# Side-chain replacements in a nanobody designed against a DUF3237 domain-containing protein

Target, a DUF3237 domain-containing protein: MLGERIGESTGKVTSQRVLPNPGGGPRIETSIQETGSLLGVKDTETATYIAVARPDGSLFGEGQGIVMSQEGDMATWVGQGVGTIKKDGSISYRGATYVQTTSPKWARLNSVAVLFEFEVDAQGNTRAQLYEWK

Starting nanobody, numbered sequentially along the chain: EVQLVESGGGVVQPGGSLRLSCAASGFDLIRENLYWYRQAAGIERELIASIEVLLVAKYVKSVKGRFTISRDNSENTMYLQMNSLRAEDTGLYYCATIPANSSYRPSDLHWGQGTLVTVSS

The two are predicted to dock like this:
């Protein structure tokens, strides 16, 4: 843990698409909708990521999202993470996102990497926790 | 030797629950797409639930909300939790798997032997 938790969210998978992969393994686009908080500000998030299996059996994900508050704050992010399949079949990703925002409430995130822990279970429930790399 | 063995079938009253297990040997389930099928008397085997790698679980309409497919990779076993059972759920239940990194071909599924579920009062 590099810093304190700065955000948390829960949500659901909203869609999945199977993408071409010449190597024959799964390459899956997943979209999610989450609600939670970021630096104490309540938010909703819409995001999409693409995940593939790597040769060692780990998963690699790459994605982007939009975070909005009820008061008109908006941030976007891009990010990447590595995933593992857990005992119960859920997938746990860890990685970093890089935020851009003009919101005064979130502005300090423009100059930091935001580390995440993200889980998605087989039933499509998601949860995330976000940390600042200090 | 690749092998799938179902267990947990039996006789249950309407409204009851059963949990089916499918233990794999000779290979790991962790990178397999997982399926449950059932076969009622006089009809063809039907797919009822699936977990494919990276995809959320899917269910046919007749079992959605009542059945849950799951796996325990440390026990190399997959499960079907069946709740609110009805007489029409009676049949043979089969597990099936295929490597997630292969092209989809139904003939390539590896099948278990089946376990009987009877729902009757």
């Amino acid at each position: 843990m590099l810093g304190e938790r700065i955000g948390e969210s829960t949500g659901k998978v909203t869609s999945q698409r199977v993408l071409p992969n010449p190597g024959g393994g799964p390459r899956i686009e997943t979209s999610i909708q989450e609600t939670g908080s970021l630096l104490g500000v309540k938010d909703t998030e819409t995001a999409t990521y693409i995940a593939v299996a790597r040769p060692d059996g780990s998963l690699f994900g790459e994605g982007q999202g939009i975070v909005m508050s009820q008061e008109g704050d908006m941030a976007t992010w891009v990010g990447q993470g590595v995933g593992t399949i857990k005992k119960d079949g859920s997938i746990s990703y860890r990685g970093a996102t890089y935020v851009q925002t003009t919101s005064p409430k979130w502005a300090r995130l423009n100059s930091v990497a935001v580390l995440f822990e993200f889980e998605v279970d087989a039933q499509g429930n998601t949860r995330a926790q976000l940390y600042e790399w200090k | 030797e690749v092998q799938l063995v179902e267990s947990g079938g039996g006789v249950v009253q309407p409204g009851g629950s059963l949990r089916l297990s499918c233990a794999a040997s000779g290979f790991d389930l962790i990178r397999e797409n997982l399926y449950w099928y059932r076969q009622a008397a006089g009809i063809e085997r039907e797919l009822i639930a699936s977990i494919e790698v990276l995809l959320v679980a899917k269910y046919v309409k007749s079992v959605k909300g009542r059945f849950t497919i799951s796996r325990d990779n440390s026990e190399n076993t997959m499960y079907l939790q069946m709740n609110s059972l009805r007489a029409e759920d009676t049949g043979l239940y089969y597990c099936a798997t295929i490597p997630a990194n292969s092209s989809y071909r139904p003939s390539d599924l590896h099948w278990g032997q089946g376990t009987l579920v009877t729902v009757s009062s």

All structures and binding outcomes described here were computed, and none was measured.

## Round 1: A100V

Introduced into the starting nanobody, the first parent sequence, A100V produced no net change in predicted binding. Ala100, in the binder's CDR3 loop, had rested against target Pro26. Valine only grazed that proline, and binder Leu54 lost contact with it. The extra hydrophobic bulk brought no better packing, and alanine stayed.

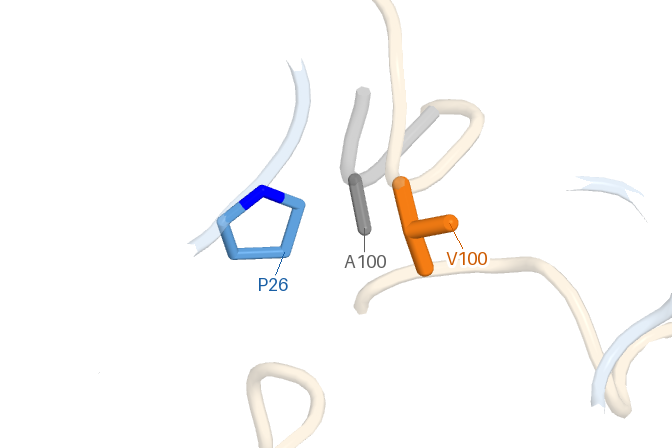
A100V beside target Pro26, with the old side chain in gray, the new one in orange and the target in blue. Only one of the repeated predictions is pictured each time, with dashes for its possible hydrogen bonds; the text follows the consensus of the predictions, so the two can differ.

## Round 2: V56Q

With V56Q swapped in, the nanobody ended up a weaker predicted binder than the parent sequence. Val56, in CDR2, had nestled against target Val13 and Gly124 while its backbone hydrogen-bonded to target Gln16. The variant could not be placed reliably, leaving its contacts unknown. A longer, polar side chain plausibly suited this spot less well than compact valine, which was kept.

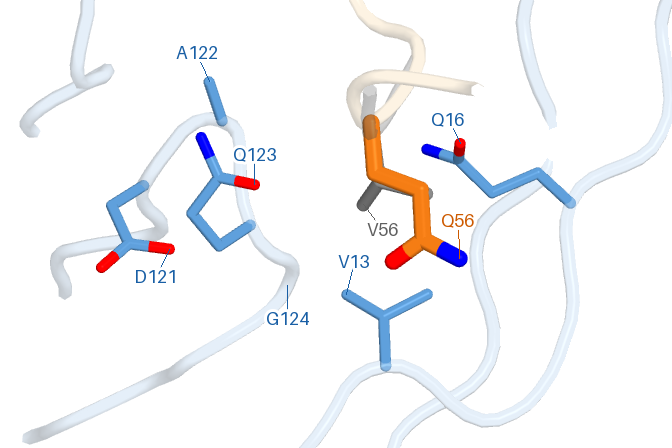
V56Q with target Val13, Gln16 and Asp121 through Gly124.

## Round 3: L54W

Modelling suggested that L54W hindered recognition of the target. Leu54, in CDR2, had sat among target Pro26, Ile28, Ala51, Val52 and Leu59, with a backbone hydrogen bond to Gln16. Tryptophan reached target Ala53 and Ile85 but gave up Ala51, Val52 and that bond. Binder Ile30, Arg31 and Val53 also lost contacts, although Asn73 gained packing against target Lys87. The large ring probably displaced its neighbors, and leucine was retained.

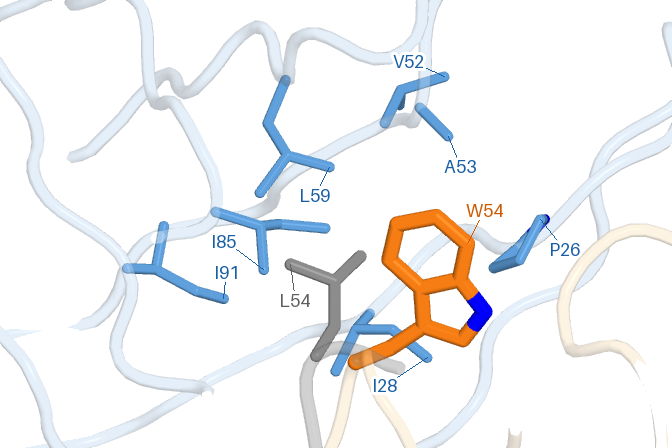
L54W among target Pro26, Ile28, Val52, Ala53, Leu59 and Ile85.

## Round 4: L55N

Of the parent sequence and the L55N variant, the better predicted binder was the parent, by a wide margin. Leu55, in CDR2, had lain against target Gln16 and Ile28. No trustworthy bound arrangement emerged with asparagine. Its small polar amide is costly to bury and was probably a poor substitute for a hydrocarbon next to target Ile28. Leucine stayed.

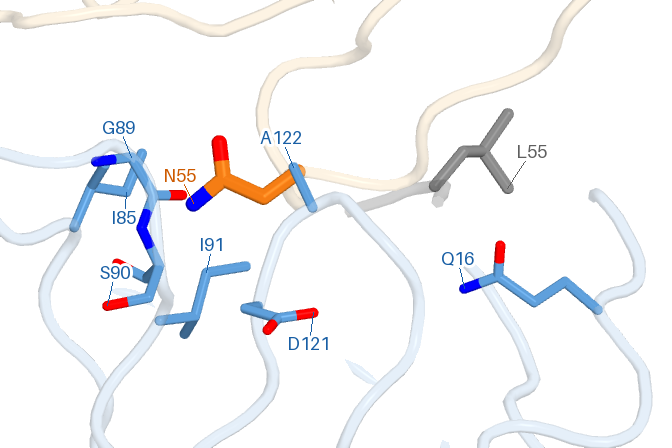
L55N laid onto the parent sequence's pose, with target Gln16, Ile85, Ile91 and Ala122.

## Round 5: N101H

This round examined N101H, and predicted binding was essentially unaffected. Asn101, in CDR3, had skimmed the target loop formed by Gly24, Gly25 and Pro26, and histidine just as lightly skimmed the last two. Binder Arg31 lost its hydrogen bond to the backbone of target Asp56 at no evident cost. The parent sequence was unchanged.

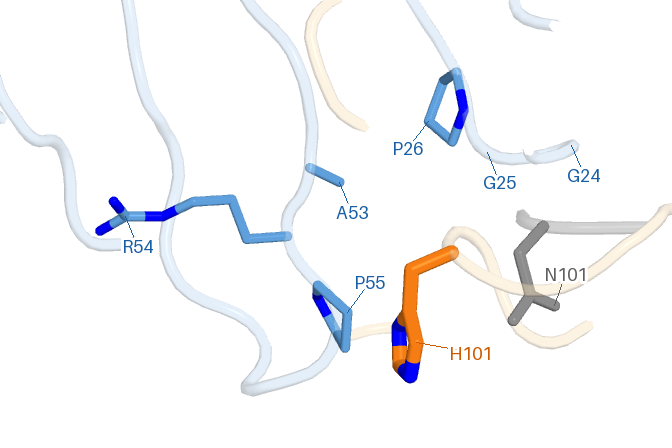
N101H near target Gly24 through Pro26 and Ala53 through Pro55.

## Round 6: Y59D

Introduced into the parent sequence, Y59D produced a loss in predicted binding. Tyr59, in CDR2, had hydrogen-bonded to target Gln123, whereas the aspartate variant had no dependable placement. The replacement shortened the side chain, removed an aromatic ring and added a charge, so the loss could not be pinned on the hydrogen bond alone. Tyrosine was kept.

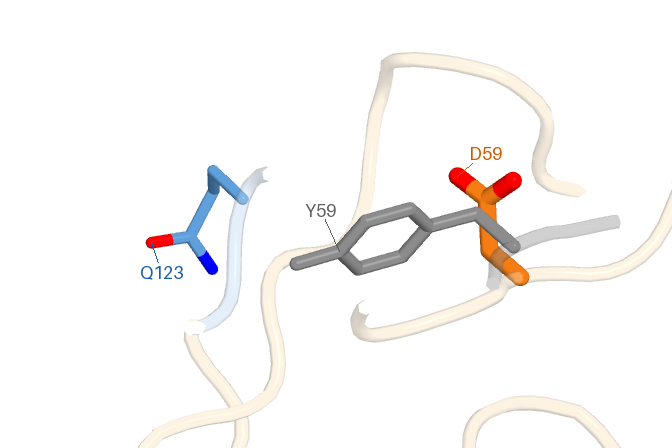
Y59D beside target Gln123.

## Round 7: I51F

Swapping in I51F left the nanobody a stronger predicted binder. Ile51, in CDR2, had scarcely reached target Ala122. Phenylalanine settled against both Ala122 and Gly89 of the target, small residues that can leave room for a flat ring.

The binder's framework also engaged more closely. Its Asp72 formed a salt bridge with target Lys87, and its Asn73 leaned on that lysine and hydrogen-bonded to the backbone of target Lys86. In exchange, binder Arg31 and Tyr59 lost their hydrogen bonds to target Asp56 and Gln123, and binder Val53 drew away from target Pro26. The gains apparently outweighed these losses, and I51F joined the parent sequence.

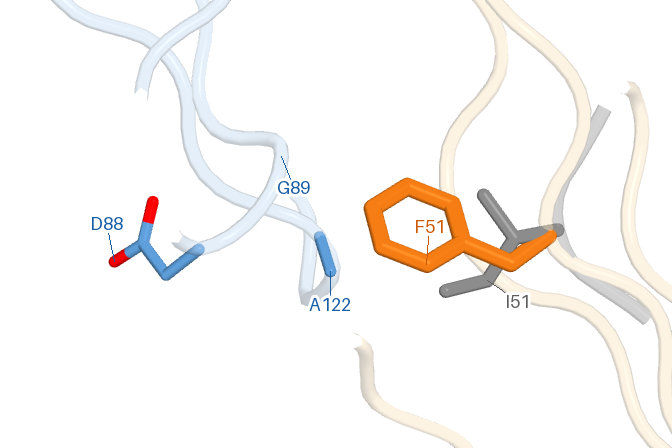
I51F with target Asp88, Gly89 and Ala122.

## Round 8: R31G

The model suggested that R31G, made on the new parent sequence, had little effect on recognition. Arg31, in CDR1, had been lying against target Gly57 and hydrogen-bonding to its backbone. Glycine made no persistent contact, so those interactions seemed to contribute little, perhaps because water competes well for such bonds. Arginine stayed.

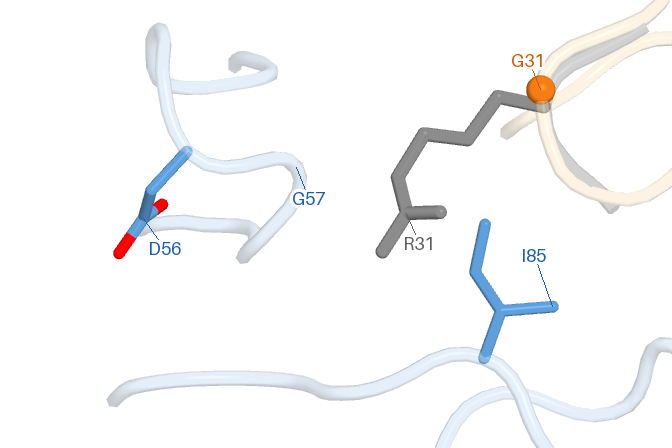
R31G near target Asp56, Gly57 and Ile85.

## Round 9: V56F

Between the parent sequence and the V56F variant, the parent was predicted to bind far better. Binder Val56 had fitted against target Val13 and Gly124, its backbone bonded to Gln16, but phenylalanine yielded no reliable complex. Since polar glutamine had also fared badly, size was a likely common problem, and hydrophobicity alone was not enough. Valine was retained.

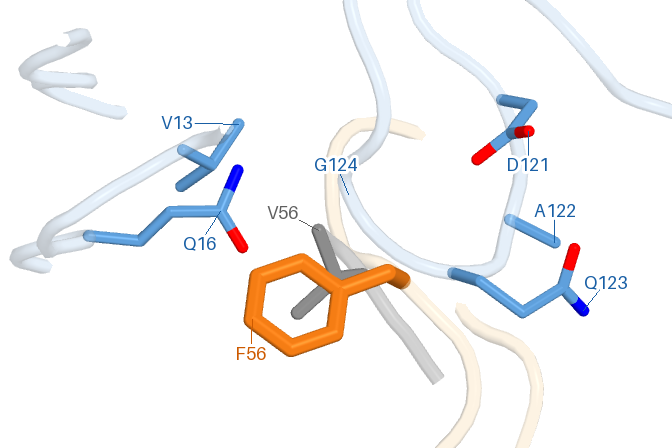
V56F with target Val13, Gln16 and Asp121 through Gly124.

## Round 10: N101G

Here the replacement was N101G, which left computed binding about the same. Binder Asn101 had only brushed target Gly24 through Pro26, and glycine still brushed Gly25 and Pro26. Neither enlarging nor removing this side chain had mattered, which suggested a peripheral position. Asparagine stayed.

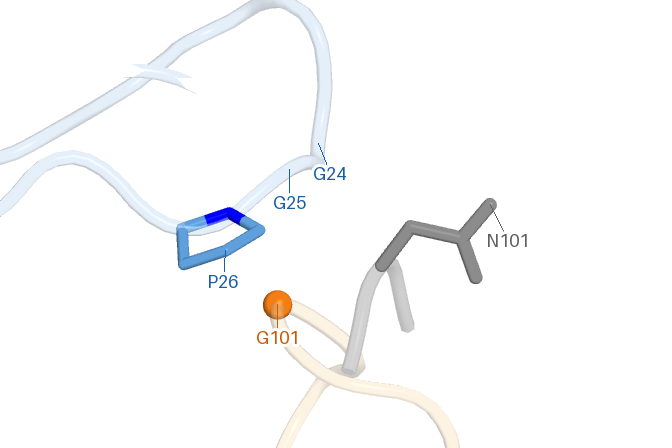
N101G beside target Gly24, Gly25 and Pro26.

## Round 11: S102T

Placed in the parent sequence, S102T produced no net change in expected binding. Ser102, in CDR3, had made a glancing contact with target Gly24, and threonine held no lasting contact at all. There was apparently little to lose, and the replacement was not carried forward.

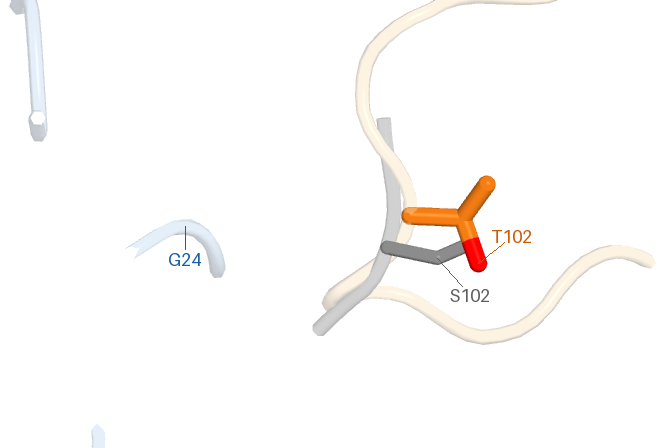
S102T near target Gly24.

## Round 12: L55I

With L55I swapped in, the nanobody was predicted to bind much like the parent sequence. Binder Leu55 had touched target Gln16 and Ile28, and isoleucine kept only Ile28. Set beside the asparagine result, this implied that hydrophobic contact with target Ile28 mattered more than the exact branching. Leucine remained.

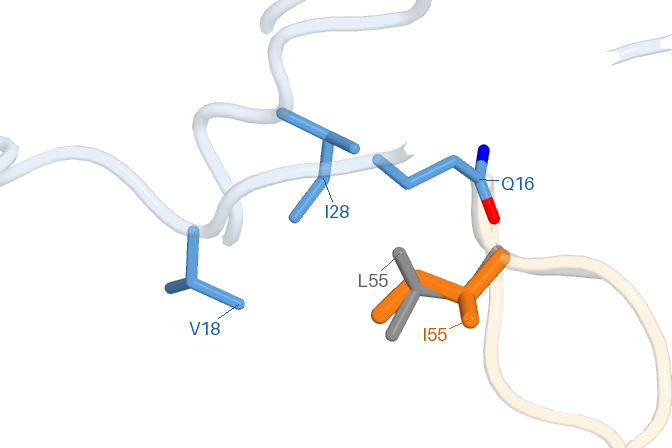
L55I with target Gln16, Val18 and Ile28.

## Round 13: V53L

Modelling suggested that V53L enhanced recognition of the target. In the parent sequence, Val53 of CDR2 had been only just within reach of target Ile85. Leucine, longer by a carbon, pressed against both Ile85 and Pro26 of the target, with no contacts lost elsewhere. It probably filled a nonpolar gap between them, and I51F/V53L became the parent sequence.

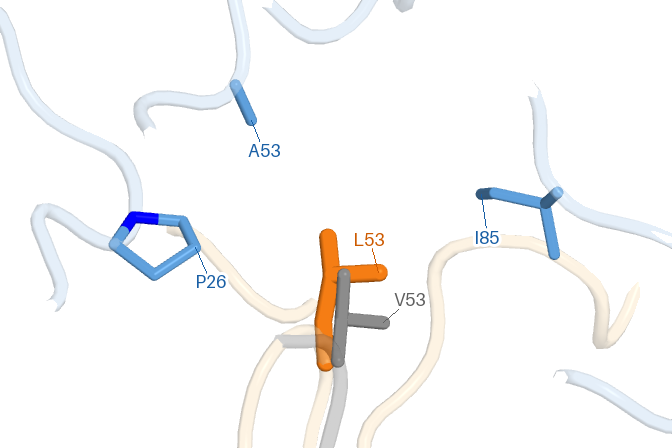
V53L with target Pro26, Ala53 and Ile85.

## Round 14: L53F

Of the new parent sequence and its L53F variant, the better modelled binder was the parent. Phenylalanine kept leucine's contacts with target Pro26 and Ile85 and added Ala53. However, the binder's adjacent Leu54 came away from target Pro26 and Val52. The ring seemed to gain its contact at the expense of an important neighbor, so leucine was kept.

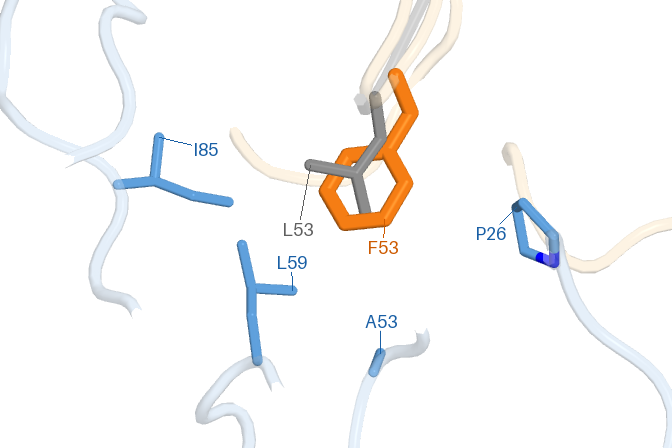
L53F among target Pro26, Ala53, Leu59 and Ile85.

## Round 15: F51L

This round examined F51L, which diminished predicted binding. Binder Phe51 had spanned target Gly89 and Ala122, whereas leucine reached only Ala122, and binder Leu54 lost target Val52. New contacts from binder Val56 and Tyr59 to target Gln123 did not compensate. Both leucine and isoleucine had missed target Gly89, pointing to the ring's reach as its likely advantage. Phenylalanine stayed.

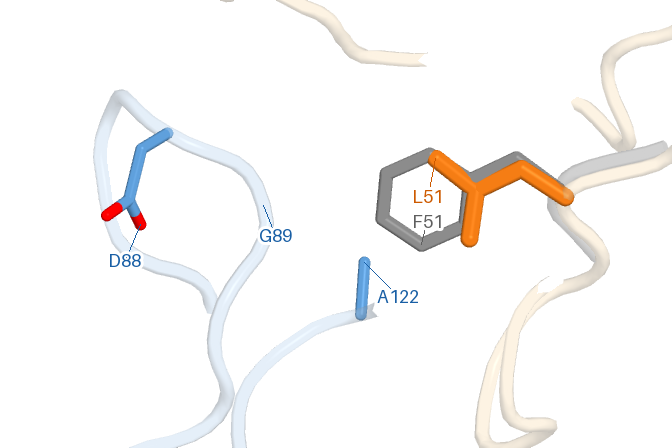
F51L with target Asp88, Gly89 and Ala122.

## Round 16: L54Y

Introduced into the parent sequence, L54Y produced a loss in computed binding. Tyrosine picked up target Ala53 and Ile85 but surrendered leucine's contacts with Ile28, Ala51 and Val52 and its backbone bond to Gln16. Binder Ile30, Arg31 and Leu53 also lost packing, while binder Val56, Tyr59 and Ile69 gained contacts. As with tryptophan, a bulky aromatic appeared unable to sit where leucine did, and it was dropped.

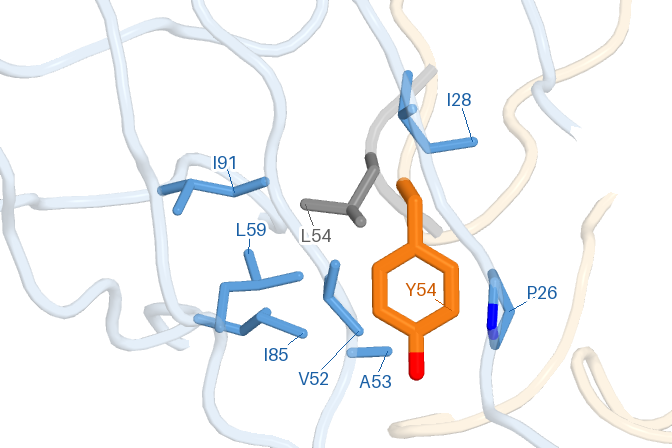
L54Y among target Pro26, Ile28, Val52, Ala53, Leu59 and Ile85.

## Round 17: A100M

Swapping in A100M left predicted binding level with that of the parent sequence. Binder Ala100 had by now only a faint hold on target Gly25 and Pro26, and methionine merely skirted Pro26 and Leu59. Binder Val56 gained target Gln123, while binder Leu53 and Leu54 lost target Pro26 and Val52, respectively. The contacts did not explain why those losses were tolerated. Alanine stayed.

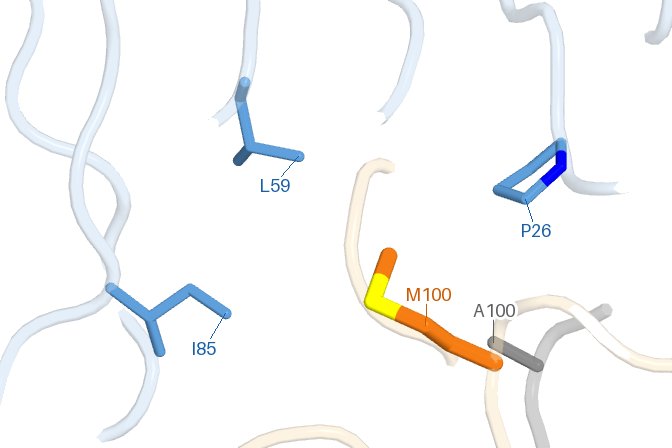
A100M near target Pro26, Leu59 and Ile85.

## The resulting nanobody and the target's preferences

The best design overall carried I51F/V53L. It had a confidently modelled interface and was predicted to bind far better than the starting nanobody.

Final sequence: EVQLVESGGGVVQPGGSLRLSCAASGFDLIRENLYWYRQAAGIERELIASFELLLVAKYVKSVKGRFTISRDNSENTMYLQMNSLRAEDTGLYYCATIPANSSYRPSDLHWGQGTLVTVSS

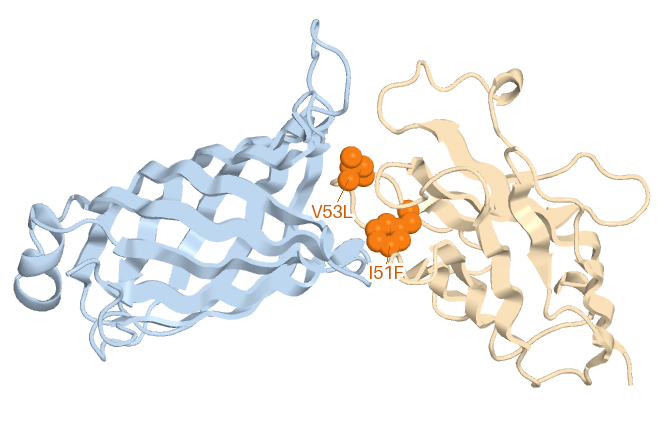
The whole final complex, with the target in pale blue, the binder in pale orange and the I51F/V53L side chains as orange spheres.

The predictions favored an interface carried by hydrophobic CDR2 side chains, each sized to its site. Binder position 51 did best with an aromatic ring across target Gly89 and Ala122, and position 53 with leucine bridging target Pro26 and Ile85. Position 54 favored leucine in the target patch around Ile28, Val52 and Leu59. Position 55 accepted leucine or isoleucine against target Ile28, and position 56 favored compact valine beside target Val13 and Gly124.

Backbone hydrogen bonds from binder Leu54 and Val56 to target Gln16, and from binder Ala57 to target Ala122, accompanied this packing. Framework residues Arg71 through Ser74 lay along target Lys86 through Gly89. The replacements tried at binder positions 31 and 100 through 102 made little difference.

On the binder, the predictions argued against aromatic bulk at 53, 54 or 56, polar amides at 55 or 56, a smaller aliphatic residue at 51, and aspartate in place of Tyr59. They favored added size where it reached new target surface while leaving binder Leu54, Leu55 and Val56 seated.